User: What surface does my nanobody cover on its target, a DUF6673 domain-containing protein from Ruthenibacterium?

Target: MATIKVLDTELELDLLDADELEKVDAALQAVEGDAQQDPALSQADNMRKQVGAVRKAFDTIFGEGTGLRVMGEKNHLGVALTAFAQLTDAVQTQRAEFERSISSIKAKYSPNRAQRRAAAKK

Starting nanobody: EVQLVESGGGLVQPGGSLRLSCTTSTSDMSDYLMGWYRQAPGKQRELVASITSSGSTYYADSMKGRFTISRDNARNTVFLEMNNLTTEDTAVYYCNAFDIARAANFEIYWGQGTQVTVSS

Structure prediction before any mutation:
Amino acid sequence: MATIKVLDTELELDLLDADELEKVDAALQAVEGDAQQDPALSQADNMRKQVGAVRKAFDTIFGEGTGLRVMGEKNHLGVALTAFAQLTDAVQTQRAEFERSISSIKAKYSPNRAQRRAAAKK
Amino acid sequence: EVQLVESGGGLVQPGGSLRLSCTTSTSDMSDYLMGWYRQAPGKQRELVASITSSGSTYYADSMKGRFTISRDNARNTVFLEMNNLTTEDTAVYYCNAFDIARAANFEIYWGQGTQVTVSS
Repeated sequence: MATIKVLDTELELDLLDADELEKVDAALQAVEGDAQQDPALSQADNMRKQVGAVRKAFDTIFGEGTGLRVMGEKNHLGVALTAFAQLTDAVQTQRAEFERSISSIKAKYSPNRAQRRAAAKK
Repeated sequence: EVQLVESGGGLVQPGGSLRLSCTTSTSDMSDYLMGWYRQAPGKQRELVASITSSGSTYYADSMKGRFTISRDNARNTVFLEMNNLTTEDTAVYYCNAFDIARAANFEIYWGQGTQVTVSS
């Protein structure tokens, strides 16, 4: 479990919790669809839609109201994209740490590793 | 993969100014949110500023009024103009690129950093 900082807000993110990992995966997948440009909308309404998609992702991951707390009330696309980039970096960082831990476990118990140790003894 | 190279760091006196540059390897920087971050010794990396492909900017509260981010998409370069520097601005400054066109893949690329030292 780690504290991450998004804009000026600290949040708790723990991808070793399976329920939290599931929520993060679902939320990040949904952003692409939820933020999709709609040619029937004005540019301003598309910006509101995109900001809303990011705000919803924070709510899904961290609980209702989190997107508002992190990003505020303004429908500012630059703020939303910056917050989303920071969330993405935090998720990517924790996934890399998890994969590193699993790779270390696999190498320790690999049959080829045991065979190499045995071969190194004369 | 996008490679980023920062430059323009160095030693400056308090109250001084520096301009950082970050050149990207991509042929089309318009697909990316660009950002500047910094990391002082013993601290976590923190956001300084970001800029969208359309030029909309965000600044961390402590940076407002002193720092200016800009981008030149034709030259694949993003800049950070830093004014009224204090010793608290001493850090390694990193630029990054976030792939807006591929948000679902969530790719973030980082540069190697450039040192800024503010010392009397």

Advisor: It covers a mostly helical face, where the target's hydrophobic L28, L81, F84 and A85 lie among polar T82 and T88 and acidic E32 and D89. The nanobody's CDR3 loop takes much of this face, while CDR2 reaches a target loop at L7. Every structure and binding outcome here is a computed prediction, not a measurement. Numbering runs sequentially along each chain, without an antibody scheme.

User: For the first trial, tell me what T57S, Y58P and I100R do to affinity.

Advisor: They lower predicted affinity sharply, leaving no reliable bound structure. Originally, Y58 in CDR2 rests on target L7 and I100 in CDR3 on target L81, while binder T57 has no lasting contact. Proline may distort the backbone and arginine may suit the hydrophobic patch poorly, but their effects cannot be separated.

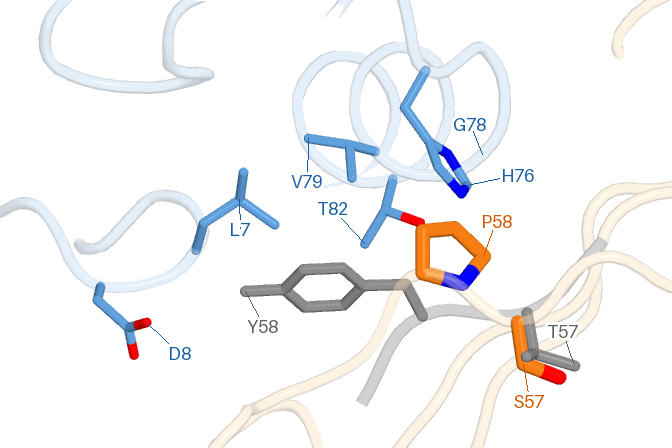
Y58P and T57S overlaid on the earlier pose near target L7, V79 and T82, with old side chains gray, new ones orange and target residues blue. These views use one predicted model apiece and draw its polar contacts as dashes; the text counts only contacts that most of the models share.

User: True or false: F106G makes the starting nanobody a weaker binder.

Advisor: False; predicted binding barely shifts, and the replacement is not kept. This CDR3 position gives up packing against target L28 and F84, and binder I108 leaves target A85. New contacts may compensate: binder I100 reaches target V31 and F84, and binder Y58 reaches target T82.

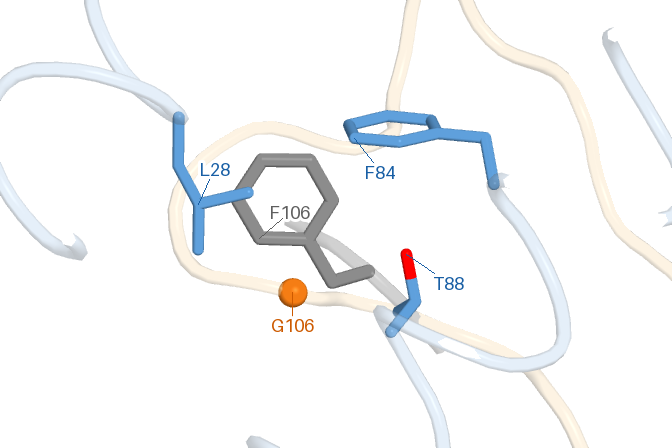
F106G beside target L28, F84 and T88.

User: Would ordering D28S give me a better binder than I have now?

Advisor: No, an equivalent one is expected, so the start stays. Neither side chain at this CDR1 position holds a target contact. Elsewhere, binder W110 gains a hydrogen bond to target D89, while binder A104 leaves target E32.

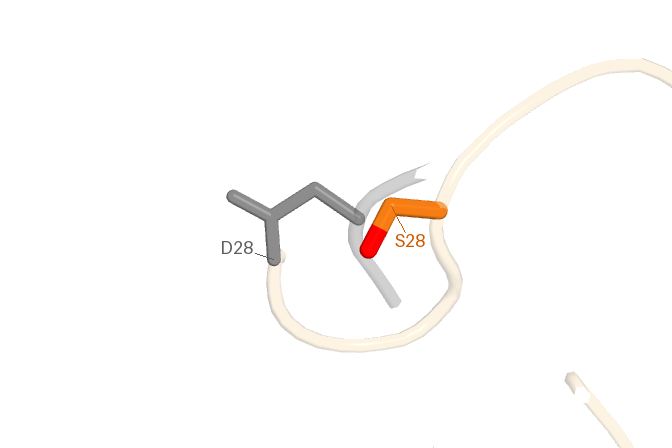
D28S, with no target residue close enough to draw.

User: Tell me what I108S does to affinity.

Advisor: It lowers predicted affinity. I108 in CDR3 lies against target A85, T88 and D89, whereas serine only grazes target Q92 and is probably too small to cover that stretch of helix. Binder A104 also loses target E32.

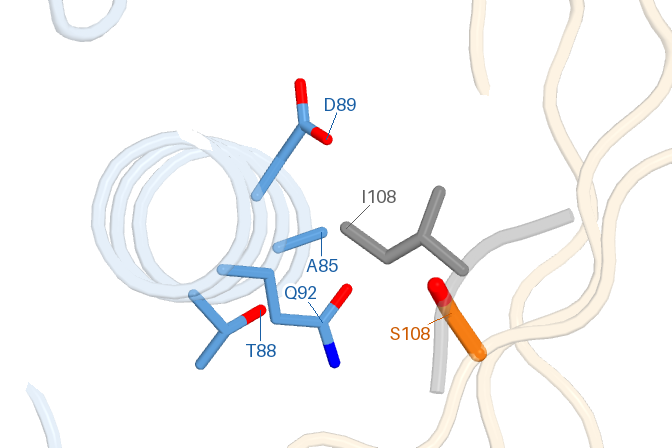
I108S beside target A85, T88, D89 and Q92.

User: True or false: L33F, I100E and I108L together weaken binding.

Advisor: True, modelled binding is weaker. F33 in CDR1 keeps target L81 and adds T82 and A85, while binder E100 and L108 retain their predecessors' partners. The contacts alone don't explain the loss, though placing glutamate's charge against hydrophobic target L81 may be costly.

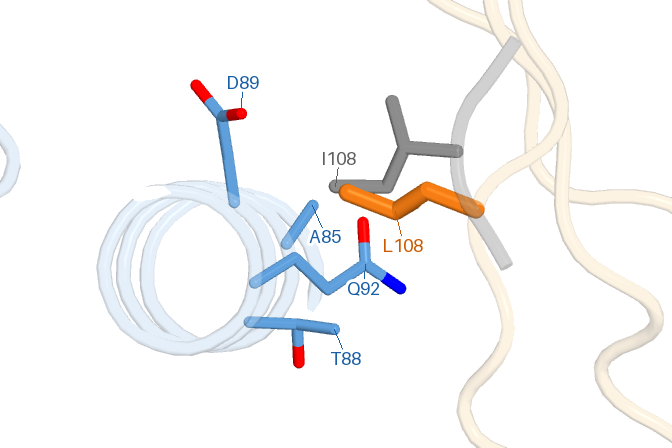
I108L near target A85, T88 and D89.

User: Would ordering S56D, A103L and F106G give me a better binder?

Advisor: Yes, a better one is predicted, and it becomes the best design so far. In CDR2, D56 hydrogen-bonds to target H76, which serine only brushes. In CDR3, L103 packs against target V31 and F84, where alanine hardly reaches F84, and G106 trades the ring's packing for a backbone hydrogen bond to target Q92. Since F106G alone is neutral, the gain probably needs at least one of its companions.

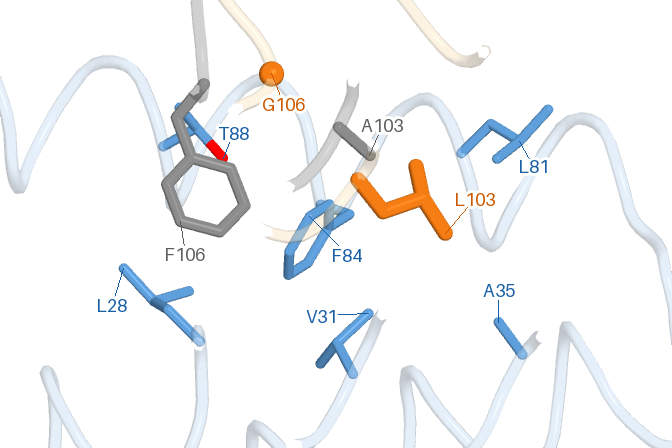
F106G and A103L among target L28, V31 and F84.

User: Tell me what adding S50N to that design does to affinity.

Advisor: It lowers predicted affinity greatly. Serine and asparagine at this CDR2 position both touch and hydrogen-bond to target T82, so the contacts offer no explanation. The larger amide may simply fit badly.

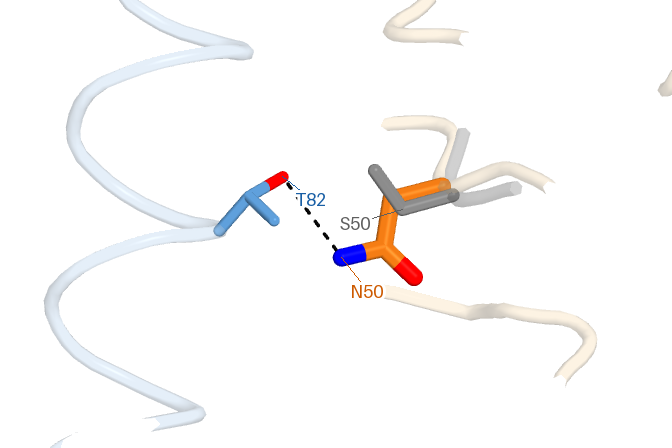
S50N beside target T82.

User: True or false: L33M, R102K and I108T make it a weaker binder.

Advisor: True, it is predicted to be much weaker. Binder position 102, in CDR3, loses its salt bridge to target E32, and T108 only skims the helix that isoleucine packs against. Gains include binder M33 and Y58 touching target T82, and binder R45 pairing with target D89. The shrinkage at 108 echoes I108S, but this trial doesn't isolate it.

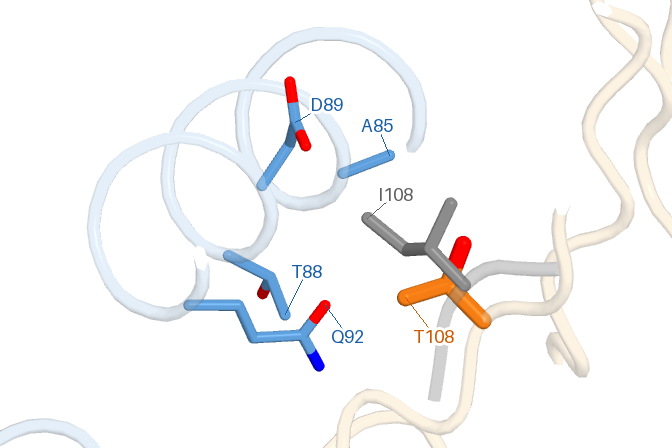
I108T near target T88, D89 and Q92.

User: Would ordering T57A improve on my current binder?

Advisor: No, computed binding is about equal, so T57 stays. This CDR2 threonine only brushes target H76, and alanine makes no lasting contact, so there seems little to lose.

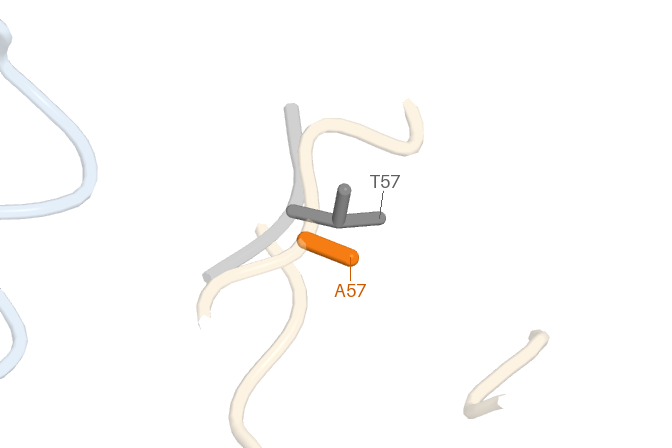
T57A, with no target residue within drawing range.

User: Tell me what D56R, Y58H and I108R do to affinity.

Advisor: They cut predicted affinity severely, and no dependable complex emerges. Beforehand, binder D56 hydrogen-bonds to target H76, binder Y58 covers target L7 and V79, and binder I108 meets target T88 and D89. Changing all these sites, twice to a long, positive side chain, may disturb too much at once.

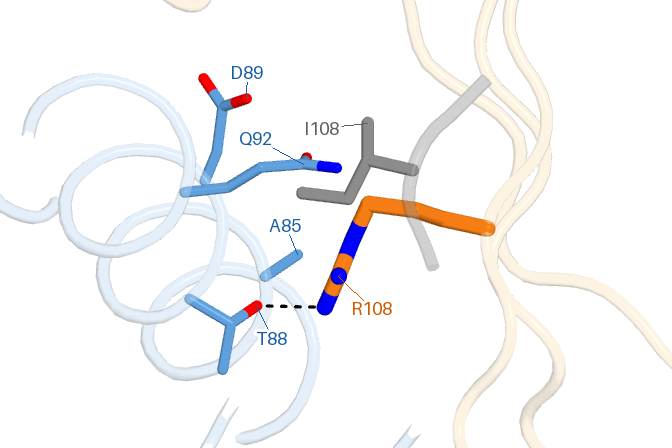
I108R with target A85, T88 and D89.

User: True or false: T52S, Y58N and F98L weaken binding.

Advisor: True, predicted binding falls far, with no convincing placement on the target. Binder T52 in CDR2 has only glancing contact with target G78 and L81, but F98 in CDR3 covers target F84, A85 and T88. Removing that ring together with binder Y58's plausibly strips away important packing.

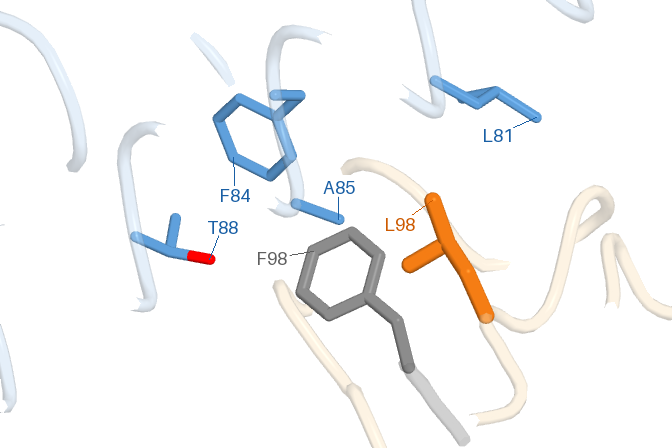
F98L among target L81, F84, A85 and T88.

User: Would ordering L33K, D56G and L103V give me a better binder?

Advisor: No, a far worse one is expected, with no trustworthy bound structure. Lysine brings charge to where leucine meets target L81, glycine removes the side chain facing target H76, and valine has less reach toward target V31 and F84. Any of these could contribute.

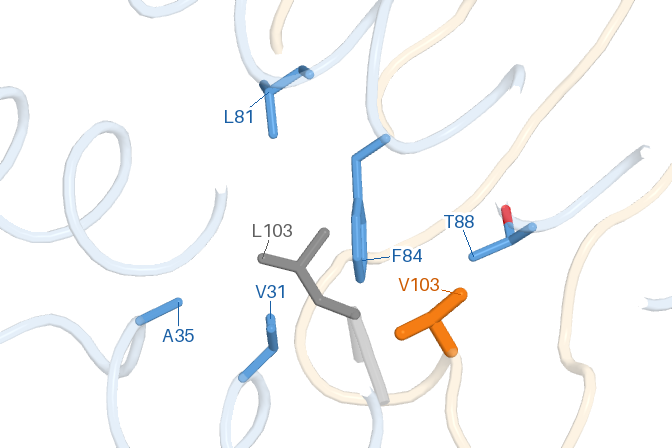
L103V near target V31, L81 and F84.

User: Tell me what I108F does to affinity.

Advisor: It lowers modelled affinity. The ring keeps target T88 and D89 and adds A85, while binder Y58 loses target V79. A large nonpolar ring may be a poor match for this partly polar site.

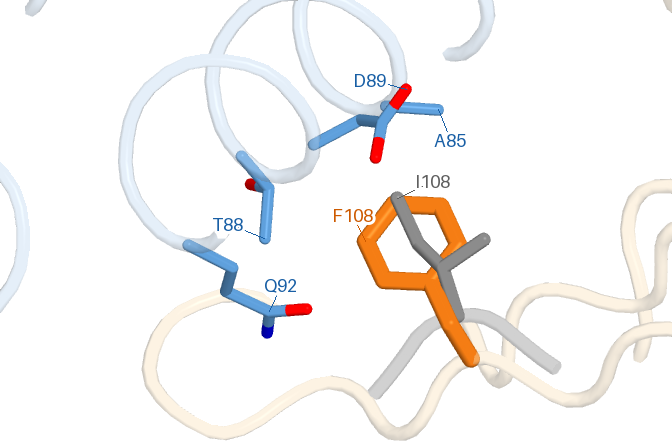
I108F beside target A85, T88 and D89.

User: True or false: T52W, Y58F and R102Y make a weaker binder.

Advisor: True, much weaker by prediction. Binder W52 settles against target H76 and G78, but binder F58 keeps only target L7, binder Y102 loses the salt bridge to target E32, and binder F98 leaves target T88. Binder L103 adds target A35 and L81, and binder R45 pairs with target D89, without rescuing the design. Tryptophan's bulk or the missing hydroxyl at 58 could be responsible.

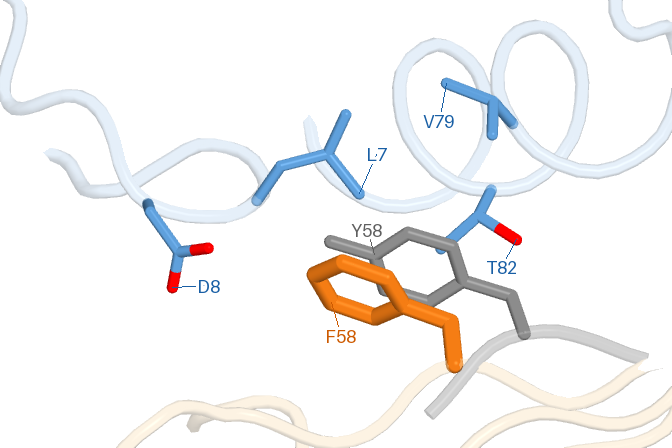
Y58F near target L7, V79 and T82.

User: Would ordering T52L, S54D and R102N give me a better binder?

Advisor: Yes, predicted binding improves, and all three join the best design so far. Binder L52 packs against target L77, G78 and L81, a patch threonine hardly reaches, while D54 in CDR2, like serine, has no lasting contact. Binder N102 gives up the salt bridge to target E32, but framework R45 forms one with target D89, and binder L103 gains target L81. Leucine's hydrophobic fit at 52 is a plausible cause, though it is not tested alone.

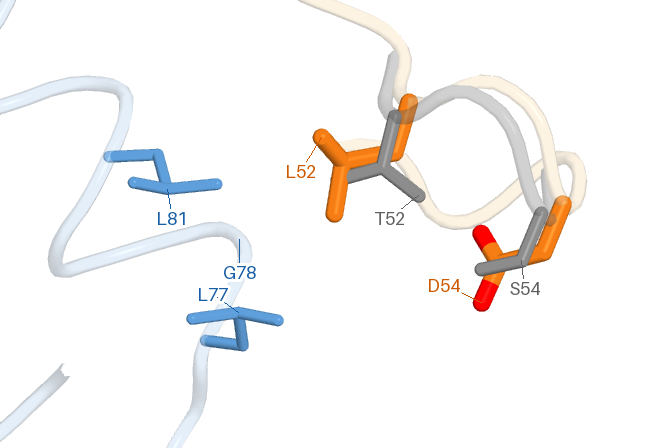
T52L and S54D near target L77, G78 and L81.

User: Tell me what I108H does to that design's affinity.

Advisor: It raises predicted affinity and is carried forward. Isoleucine packs against target T88 and D89; histidine also covers A85 and hydrogen-bonds to T88 and the backbone of A85 and D89. A compact polar ring seems to suit this helix, enough to outweigh lost packing from binder Y37 and L47 onto target Q86 and T82, and the lost hydrogen bond from binder D56 to target H76.

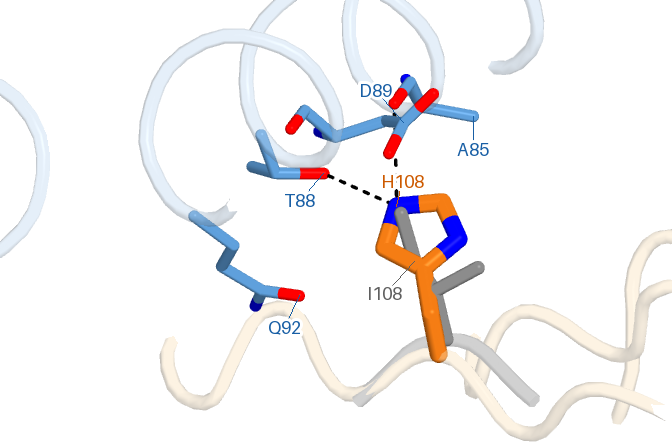
I108H beside target A85, T88 and D89.

User: True or false: D56G, Y58S and F98H weaken binding.

Advisor: True, predicted binding is far weaker. Binder G56 loses light contact with target H76 and G78, binder S58 keeps target T82 but loses L7, and binder L103 leaves target L81. Binder H98 retains target F84 and A85 and hydrogen-bonds to T88, while binder L47 regains target T82. Poorer hydrophobic coverage may outweigh those gains.

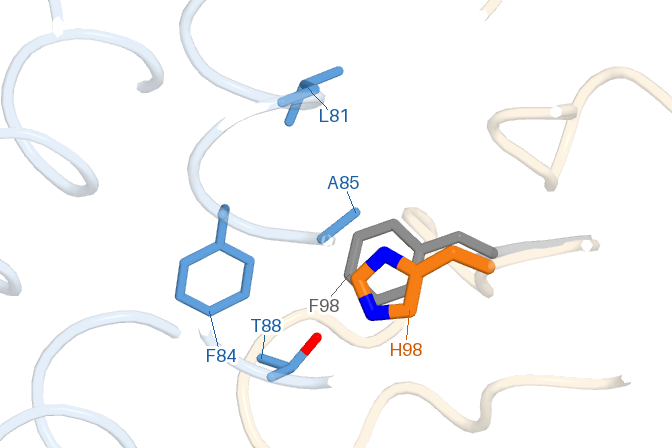
F98H among target F84, A85 and T88.

User: Which design is best overall?

Advisor: The one carrying T52L, S54D, S56D, R102N, A103L, F106G and I108H. It is predicted to bind far better than the start, with a confidently modelled interface.

Final nanobody: EVQLVESGGGLVQPGGSLRLSCTTSTSDMSDYLMGWYRQAPGKQRELVASILSDGDTYYADSMKGRFTISRDNARNTVFLEMNNLTTEDTAVYYCNAFDIANLANGEHYWGQGTQVTVSS

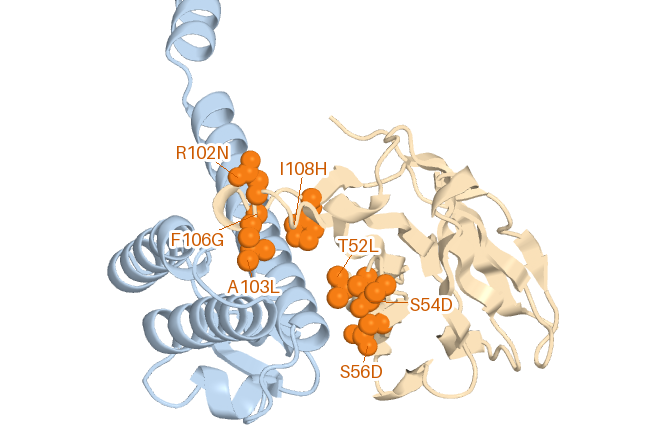
The whole final complex, with the target pale blue, the binder pale orange and side chains that differ from the start as orange spheres.

User: What does this target want from a binder?

Advisor: The predictions favor hydrophobic cover over target L81 and F84, supplied by binder L33, L52, F98, I100 and L103, with binder Y58 against target L7 and T82. Much of that evidence comes from grouped replacements, so individual contributions remain uncertain.

Around this core, they favor well-fitted polar groups. Single replacements support a small serine at binder position 50, facing target T82, and histidine at 108, packing and hydrogen-bonding along target A85, T88 and D89. Binder R45 adds a salt bridge to target D89, and the backbone of binder G106 bonds to target Q92. The salt bridge from binder position 102 appears dispensable, and binder positions 28 and 57 tolerate the replacements tried.

The predictions argue against asparagine at binder position 50 and serine or phenylalanine at 108. More tentatively, they disfavor charge at 33 or 100, tryptophan at 52, and replacing the binder's Y58 or F98.